The starting design is an 88-residue minibinder that sits on the beta sheet of archaeal FmdE, a protein of the molybdenum formylmethanofuran dehydrogenase operon.

Target sequence: MHVDEEFNGVVEFHGHVCPGLAIGYRVAKYVKGHCDKSEDEELVAIVENNSCSVDAIQRMLSCTFGKGNLIFKDYGKQVFTFYCMGDDKALRIYFKGKMPQRMGELQEKRSKNQLTAADQKELEGLRENYIQYILNANDDER

Starting binder: RRRRRRSRRRRRRRRRRRRLTRRQIRRLAQFIHDVFERLDGDEDDDSSSSDGFTREEVDDFVIITWSLAALREALPDDDEAREIFALL

Predicted starting complex, target first:
Amino acid sequence: MHVDEEFNGVVEFHGHVCPGLAIGYRVAKYVKGHCDKSEDEELVAIVENNSCSVDAIQRMLSCTFGKGNLIFKDYGKQVFTFYCMGDDKALRIYFKGKMPQRMGELQEKRSKNQLTAADQKELEGLRENYIQYILNANDDER
Amino acid sequence: RRRRRRSRRRRRRRRRRRRLTRRQIRRLAQFIHDVFERLDGDEDDDSSSSDGFTREEVDDFVIITWSLAALREALPDDDEAREIFALL
């Protein structure tokens, strides 16, 4: 996987690579470039589901449960809200990309313990492609 | 001969480092969330072209930004919200 050292640090912190972690990485990277970070303890993050993406938020933005500047609202949405105290602004960010339908079907088979070895290999490839899509989409856009 | 008074005024604005309590931070987060939820459909309402509000897309990420001025205008009539935003 081709990514910068910052993403590698997030992966080491979380323990593996997943689509949610990639989404969180992109969100946190945007926030770092668009919020004044001179007062890191003054950045507040609100996350609306308990997913892998939250670890990227904690690792990259130092919005953590222990500091009290990471707030979880159990709304079941992958939506990220930030208040940038240094810039007196708020951001709301979400990913509107969709998981490939075939990937969802294979994950359903996995949950039912029906995943064949061929299905497993296919799922791994689709997962890697989806992660790569999330990580690299803005490289083409610039 | 030098004029340092403006530099000192800039530094005093850093009084926003005044600590919000954890309860105040959670309330601030809730106010901001409620504002976003209330304004989610306001893109169709042309009665007020909201200043300090922008929407952009980067790839499949949607980013919506509000300034403090826009947030203050959208706050509920709530003494706690008023107190918290006075510290900002």

The binder's second helix lies across the sheet, against target Val44, Ile46, Ile71 and Tyr83. Its second strand and neighboring residues pair with the target backbone from Asp88 to Lys96. All structures and changes in binding here are computed predictions, not laboratory measurements.

The first candidate changes binder histidine 33 to phenylalanine and phenylalanine 36 to methionine. In the second helix, His33 hydrogen-bonds to target Glu48 and touches Tyr75, while Phe36 covers target Thr81 and Ala90 through Arg92. The pair is predicted to be neutral and is dropped. Phe33 loses the hydrogen bond but reaches target Ile46, and Met36 lets go of Thr81, so gains and losses may cancel.

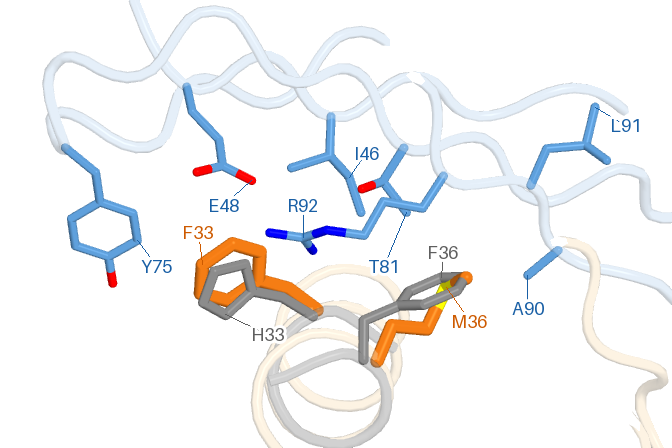
Histidine 33 to phenylalanine and phenylalanine 36 to methionine, with old side chains gray, new ones orange, and target residues including Glu48 and Arg92 blue. Each close-up shows one of several predicted models, with close polar atoms joined by dashes; the text goes by what most predictions agree on, which may be fewer bonds.

Histidine 33 to arginine comes with phenylalanine 61 to methionine, in the second strand, where the ring meets target Ile23, Arg26, Val27 and Phe95. Predicted affinity is higher, and both are kept. Arg33 forms a salt bridge with target Glu48, despite the nearby positive Lys77 and Arg92. Met61 trades target Ile23 and Phe95 for Tyr30 and Ile93. Either charge pairing or the flexible methionine's fit could be responsible.

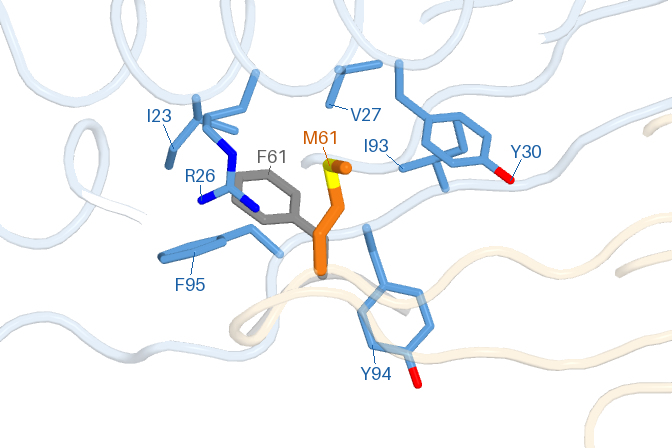
Phenylalanine 61 to methionine among target Arg26, Val27, Tyr30 and Ile93.

Next are phenylalanine 36 to tyrosine, over the sheet, and leucine 68 to glutamine, in the third helix against target Asp88. The candidate ranks level with the best design so far and is set aside. Tyr36 hydrogen-bonds to the target backbone at Ala90 and Arg92, and Gln68 to target Tyr83 and Asp88. These bonds may only repay the cost of taking polar groups out of water.

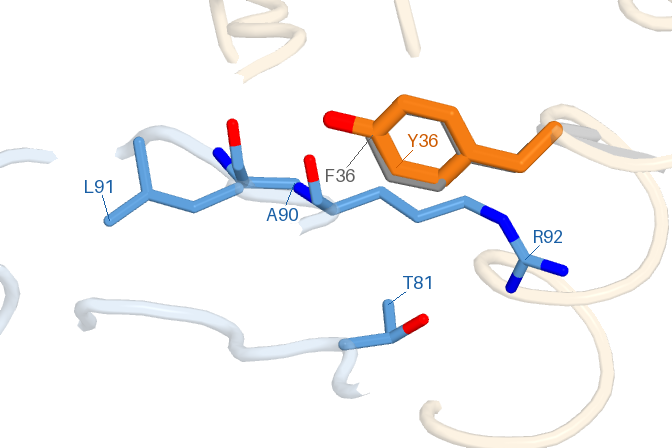
Phenylalanine 36 to tyrosine beside target Thr81, Ala90, Leu91 and Arg92.

Arginine 10 to glutamate alters a first-helix position with no lasting contact, and isoleucine 32 to proline one that rests on target Tyr83. The pair underperforms in silico. Neither new residue holds a contact, and binder Gln30 loses its hydrogen bonds to target Lys73 and Tyr75. Proline probably distorts the second helix.

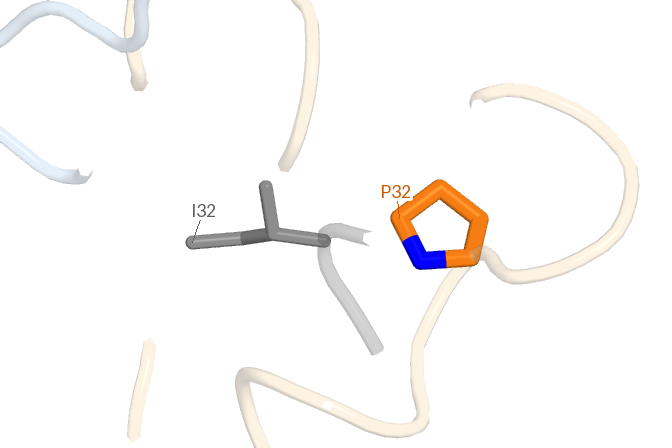
Isoleucine 32 to proline, with the old binder laid onto the new pose.

Arginine 33 to leucine replaces the partner of target Glu48, while glutamate 56 to methionine changes a first-strand residue now grazing target Tyr30. Predicted affinity is about the same, so neither stays. Leu33 meets target Ile46, Lys73 and Thr81, and binder Glu37 loses its salt bridges. Nonpolar packing apparently can stand in for charge pairing here.

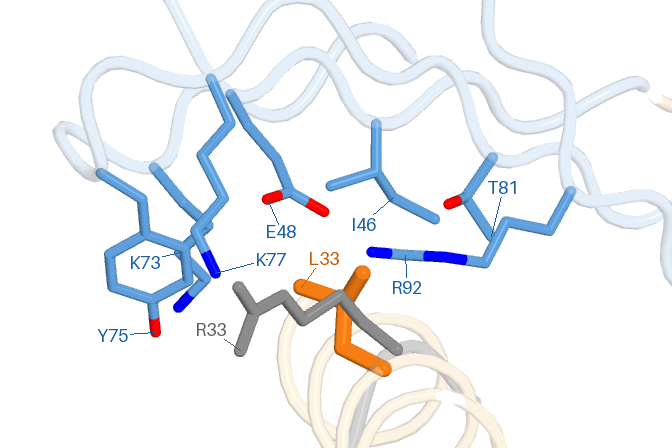
Arginine 33 to leucine near target Ile46, Glu48, Lys73 and Thr81.

Another candidate joins arginine 13 to tyrosine, off the interface, with leucine 88 to phenylalanine, where the binder's end leans on target Tyr83. It comes out behind in the prediction. Tyr13 finds no partner, Phe88 still touches Tyr83, and binder Gln30 loses its bond to target Tyr75. The contacts offer no clear explanation.

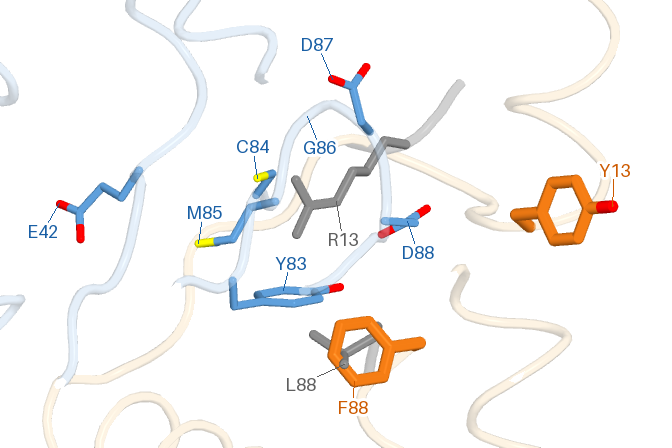
Leucine 88 to phenylalanine and arginine 13 to tyrosine, with target Glu42, Tyr83 and Met85.

Aspartate 59 to tyrosine is paired with leucine 71 to alanine. The loop residue Asp59 touches target Ala137 and bonds through its backbone to target Arg26; Leu71, in the third helix, lies against target Tyr83. The candidate ranks far worse and cannot be placed reliably on the target. Crowding in the loop or lost hydrophobic support could be the cause.

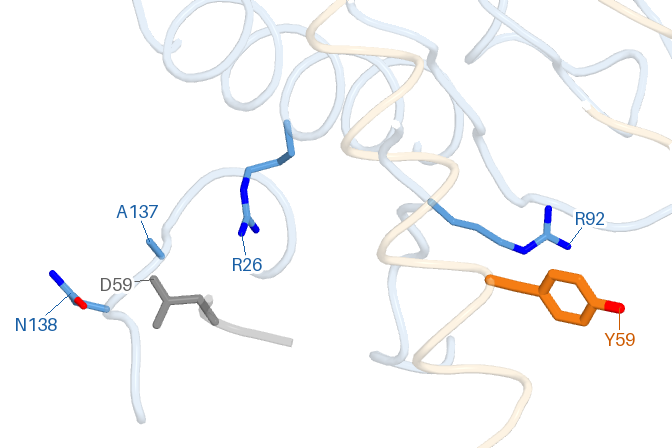
Aspartate 59 to tyrosine, laid onto the earlier pose near target Arg26, Ala137 and Asn138.

Leucine 20 to phenylalanine changes a loop residue that brushes target Met85, and leucine 88 to glutamate revisits the contact with target Tyr83. Predicted affinity is lower. Phe20 settles against Met85, but Glu88 has no lasting contact. Together with the phenylalanine result, this suggests that leucine's shape and nonpolar character both suit position 88.

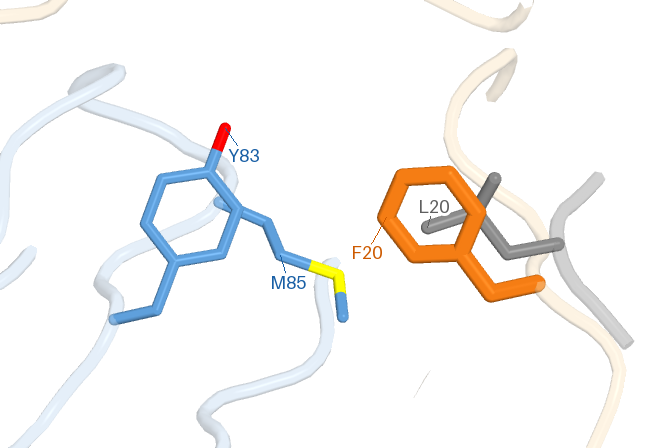
Leucine 20 to phenylalanine beside target Tyr83 and Met85.

Arginine 55 to glutamine and serine 67 to alanine affect strand residues in light contact with the target, the former at Tyr94 and the latter at Asp88 and Lys89. The pair is predicted to be strongly deleterious, leaving the binder's placement uncertain. Such marginal contacts do not explain the loss.

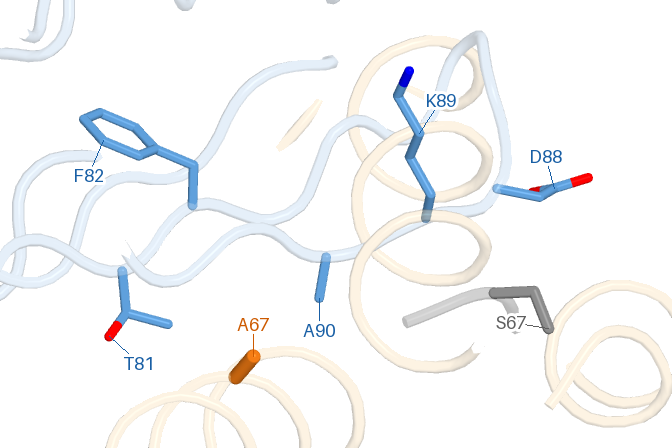
Serine 67 to alanine, laid onto the earlier pose near target Asp88 and Lys89.

Arginine 17 to tyrosine accompanies threonine 65 to methionine. Arg17, in the first helix, skims target Glu42 and Met85, while Thr65, in the pairing strand, contacts target Lys89 and Leu91. This candidate comes out far behind in the prediction, with no dependable binding geometry. Losing a beta-branched residue may weaken the strand, although Tyr17 could also contribute.

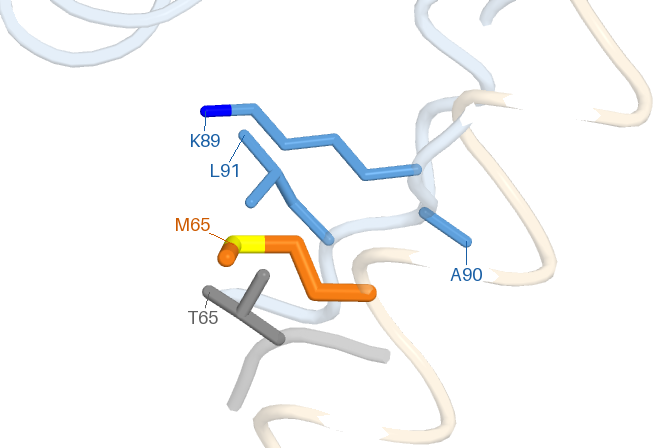
Threonine 65 to methionine, laid onto the earlier pose by target Lys89, Ala90 and Leu91.

Phenylalanine 36 to tyrosine returns over the sheet, now with arginine 6 to phenylalanine, which lies off the interface. The prediction is essentially unchanged, and neither is adopted. Phe6 stays unengaged and Tyr36 again bonds to the backbone of target Ala90 and Arg92, suggesting that its hydroxyl adds little overall.

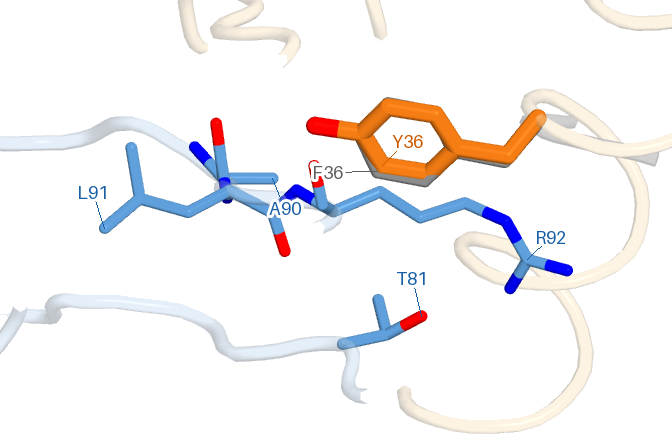
Phenylalanine 36 to tyrosine with target Thr81 and Ala90 through Arg92.

Arginine 22 to aspartate is tried with isoleucine 63 to valine. In the second helix, Arg22 hydrogen-bonds to the backbone of target Gly66; in the strand, Ile63 meets target Tyr30 and Ile93. The candidate ranks worse. Val63 keeps both neighbors, while Asp22 loses its contact. Aspartate's inability to donate that bond is a plausible cause, as is valine's smaller surface.

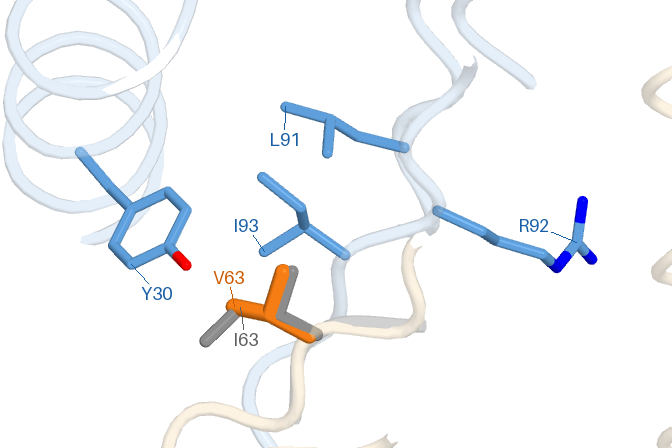
Isoleucine 63 to valine near target Tyr30 and Ile93.

Arginine 17 to lysine, at the fringe by target Glu42 and Met85, comes with valine 62 to tryptophan, against target Tyr94 and Lys96. The pair is predicted to be neutral and is not retained. Lys17 makes no lasting contact, and Trp62 preserves the packing and backbone pairing, though binder Glu57 loses its salt bridge to Lys96. There seems to be room for bulk but little reward.

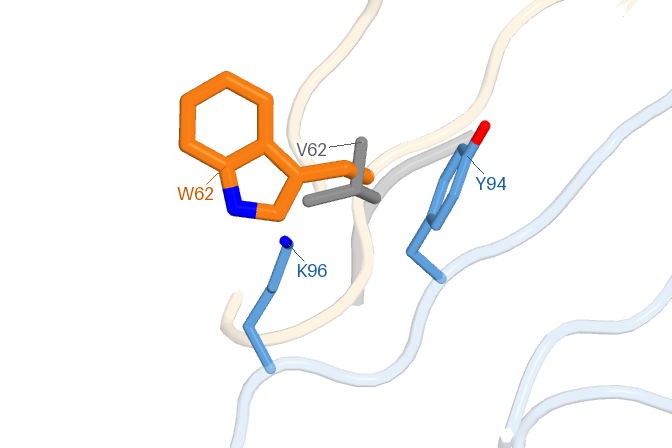
Valine 62 to tryptophan beside target Tyr94 and Lys96.

In the binder's second helix, arginine 26 to methionine, over target Ile71, is combined with phenylalanine 36 to methionine, over target Thr81 and Ala90 through Arg92. This candidate outperforms the best design so far in silico and replaces it. Met26 touches target Val44 and Asn69 as well as Ile71, while Met36 releases Thr81. An uncharged chain at 26 likely suits this largely hydrophobic patch, and Met36 earlier belonged to a neutral pair, but neither is tested alone.

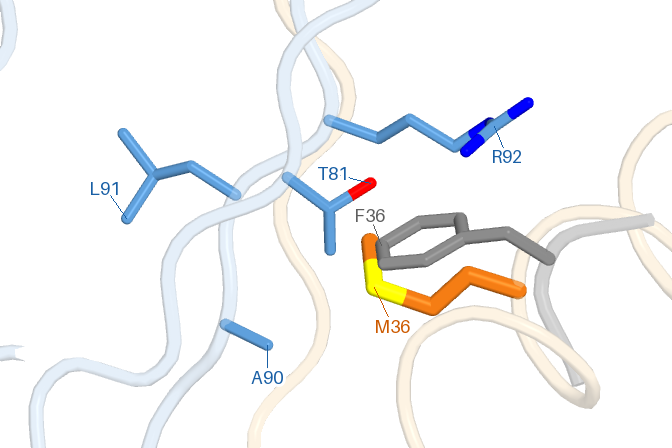
Phenylalanine 36 to methionine with target Thr81, Ala90, Leu91 and Arg92.

Valine 58 to threonine and serine 67 to threonine follow. The Val58 backbone bonds to target Arg26, and Ser67 grazes target Asp88 and Lys89. The ranking holds steady, and both are left out. Thr58 hydrogen-bonds to target Lys96 and Asn138, but binder Asp60 loses its bond to target Tyr133, which looks like an even exchange.

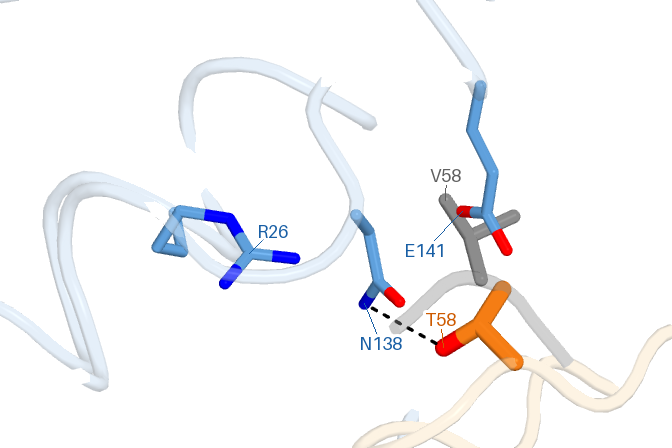
Valine 58 to threonine near target Arg26, Asn138 and Glu141.

Isoleucine 64 to threonine and tryptophan 66 to methionine change strand residues whose backbones pair with target Arg92 and Ala90, respectively. The candidate comes out ahead in the prediction, and both are kept. The pairing persists, while the second helix regains contacts with target Ile46 and Gly66 and sheds others. Local contacts do not explain the gain; the smaller side chains may let the binder settle more comfortably.

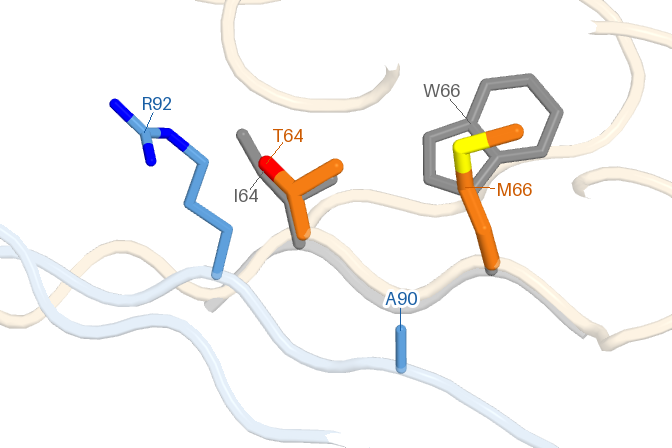
Isoleucine 64 to threonine and tryptophan 66 to methionine opposite target Ala90 and Arg92.

That candidate is the best overall, carrying Met26, Arg33, Met36, Met61, Thr64 and Met66. It ranks far better than the start, and its interface is predicted with confidence.

Final binder: RRRRRRSRRRRRRRRRRRRLTRRQIMRLAQFIRDVMERLDGDEDDDSSSSDGFTREEVDDMVITTMSLAALREALPDDDEAREIFALL

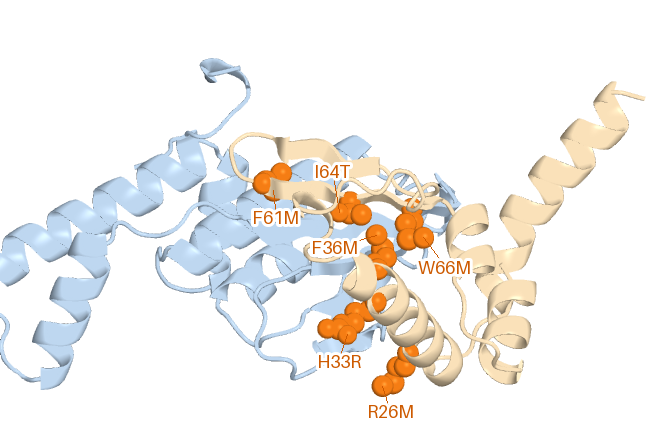
The final complex, with the target pale blue, the binder pale orange and the substituted side chains as orange spheres.

Against FmdE, the predictions favor a binder that extends the target's sheet through backbone bonds at binder positions 60, 62, 64, 66 and 68, with hydrophobic Met61 and Ile63 against target Tyr30 and Ile93. Positions 64 and 66 need no great bulk. Across the sheet, they favor an unbroken helix with nonpolar side chains at 25, 26, 29, 32 and 36 and a hydrogen-bond donor at 22, while 33 accepts arginine or leucine. Binder Ile32, Leu71 and Leu88 supply aliphatic packing around target Tyr83.

Because the substitutions come in pairs, the cautions are provisional. The predictions disfavor proline at 32, aspartate at 22, and phenylalanine or glutamate at 88. The largest predicted losses follow changes to binder Asp59 with Leu71, Arg55 with Ser67, and Arg17 with Thr65.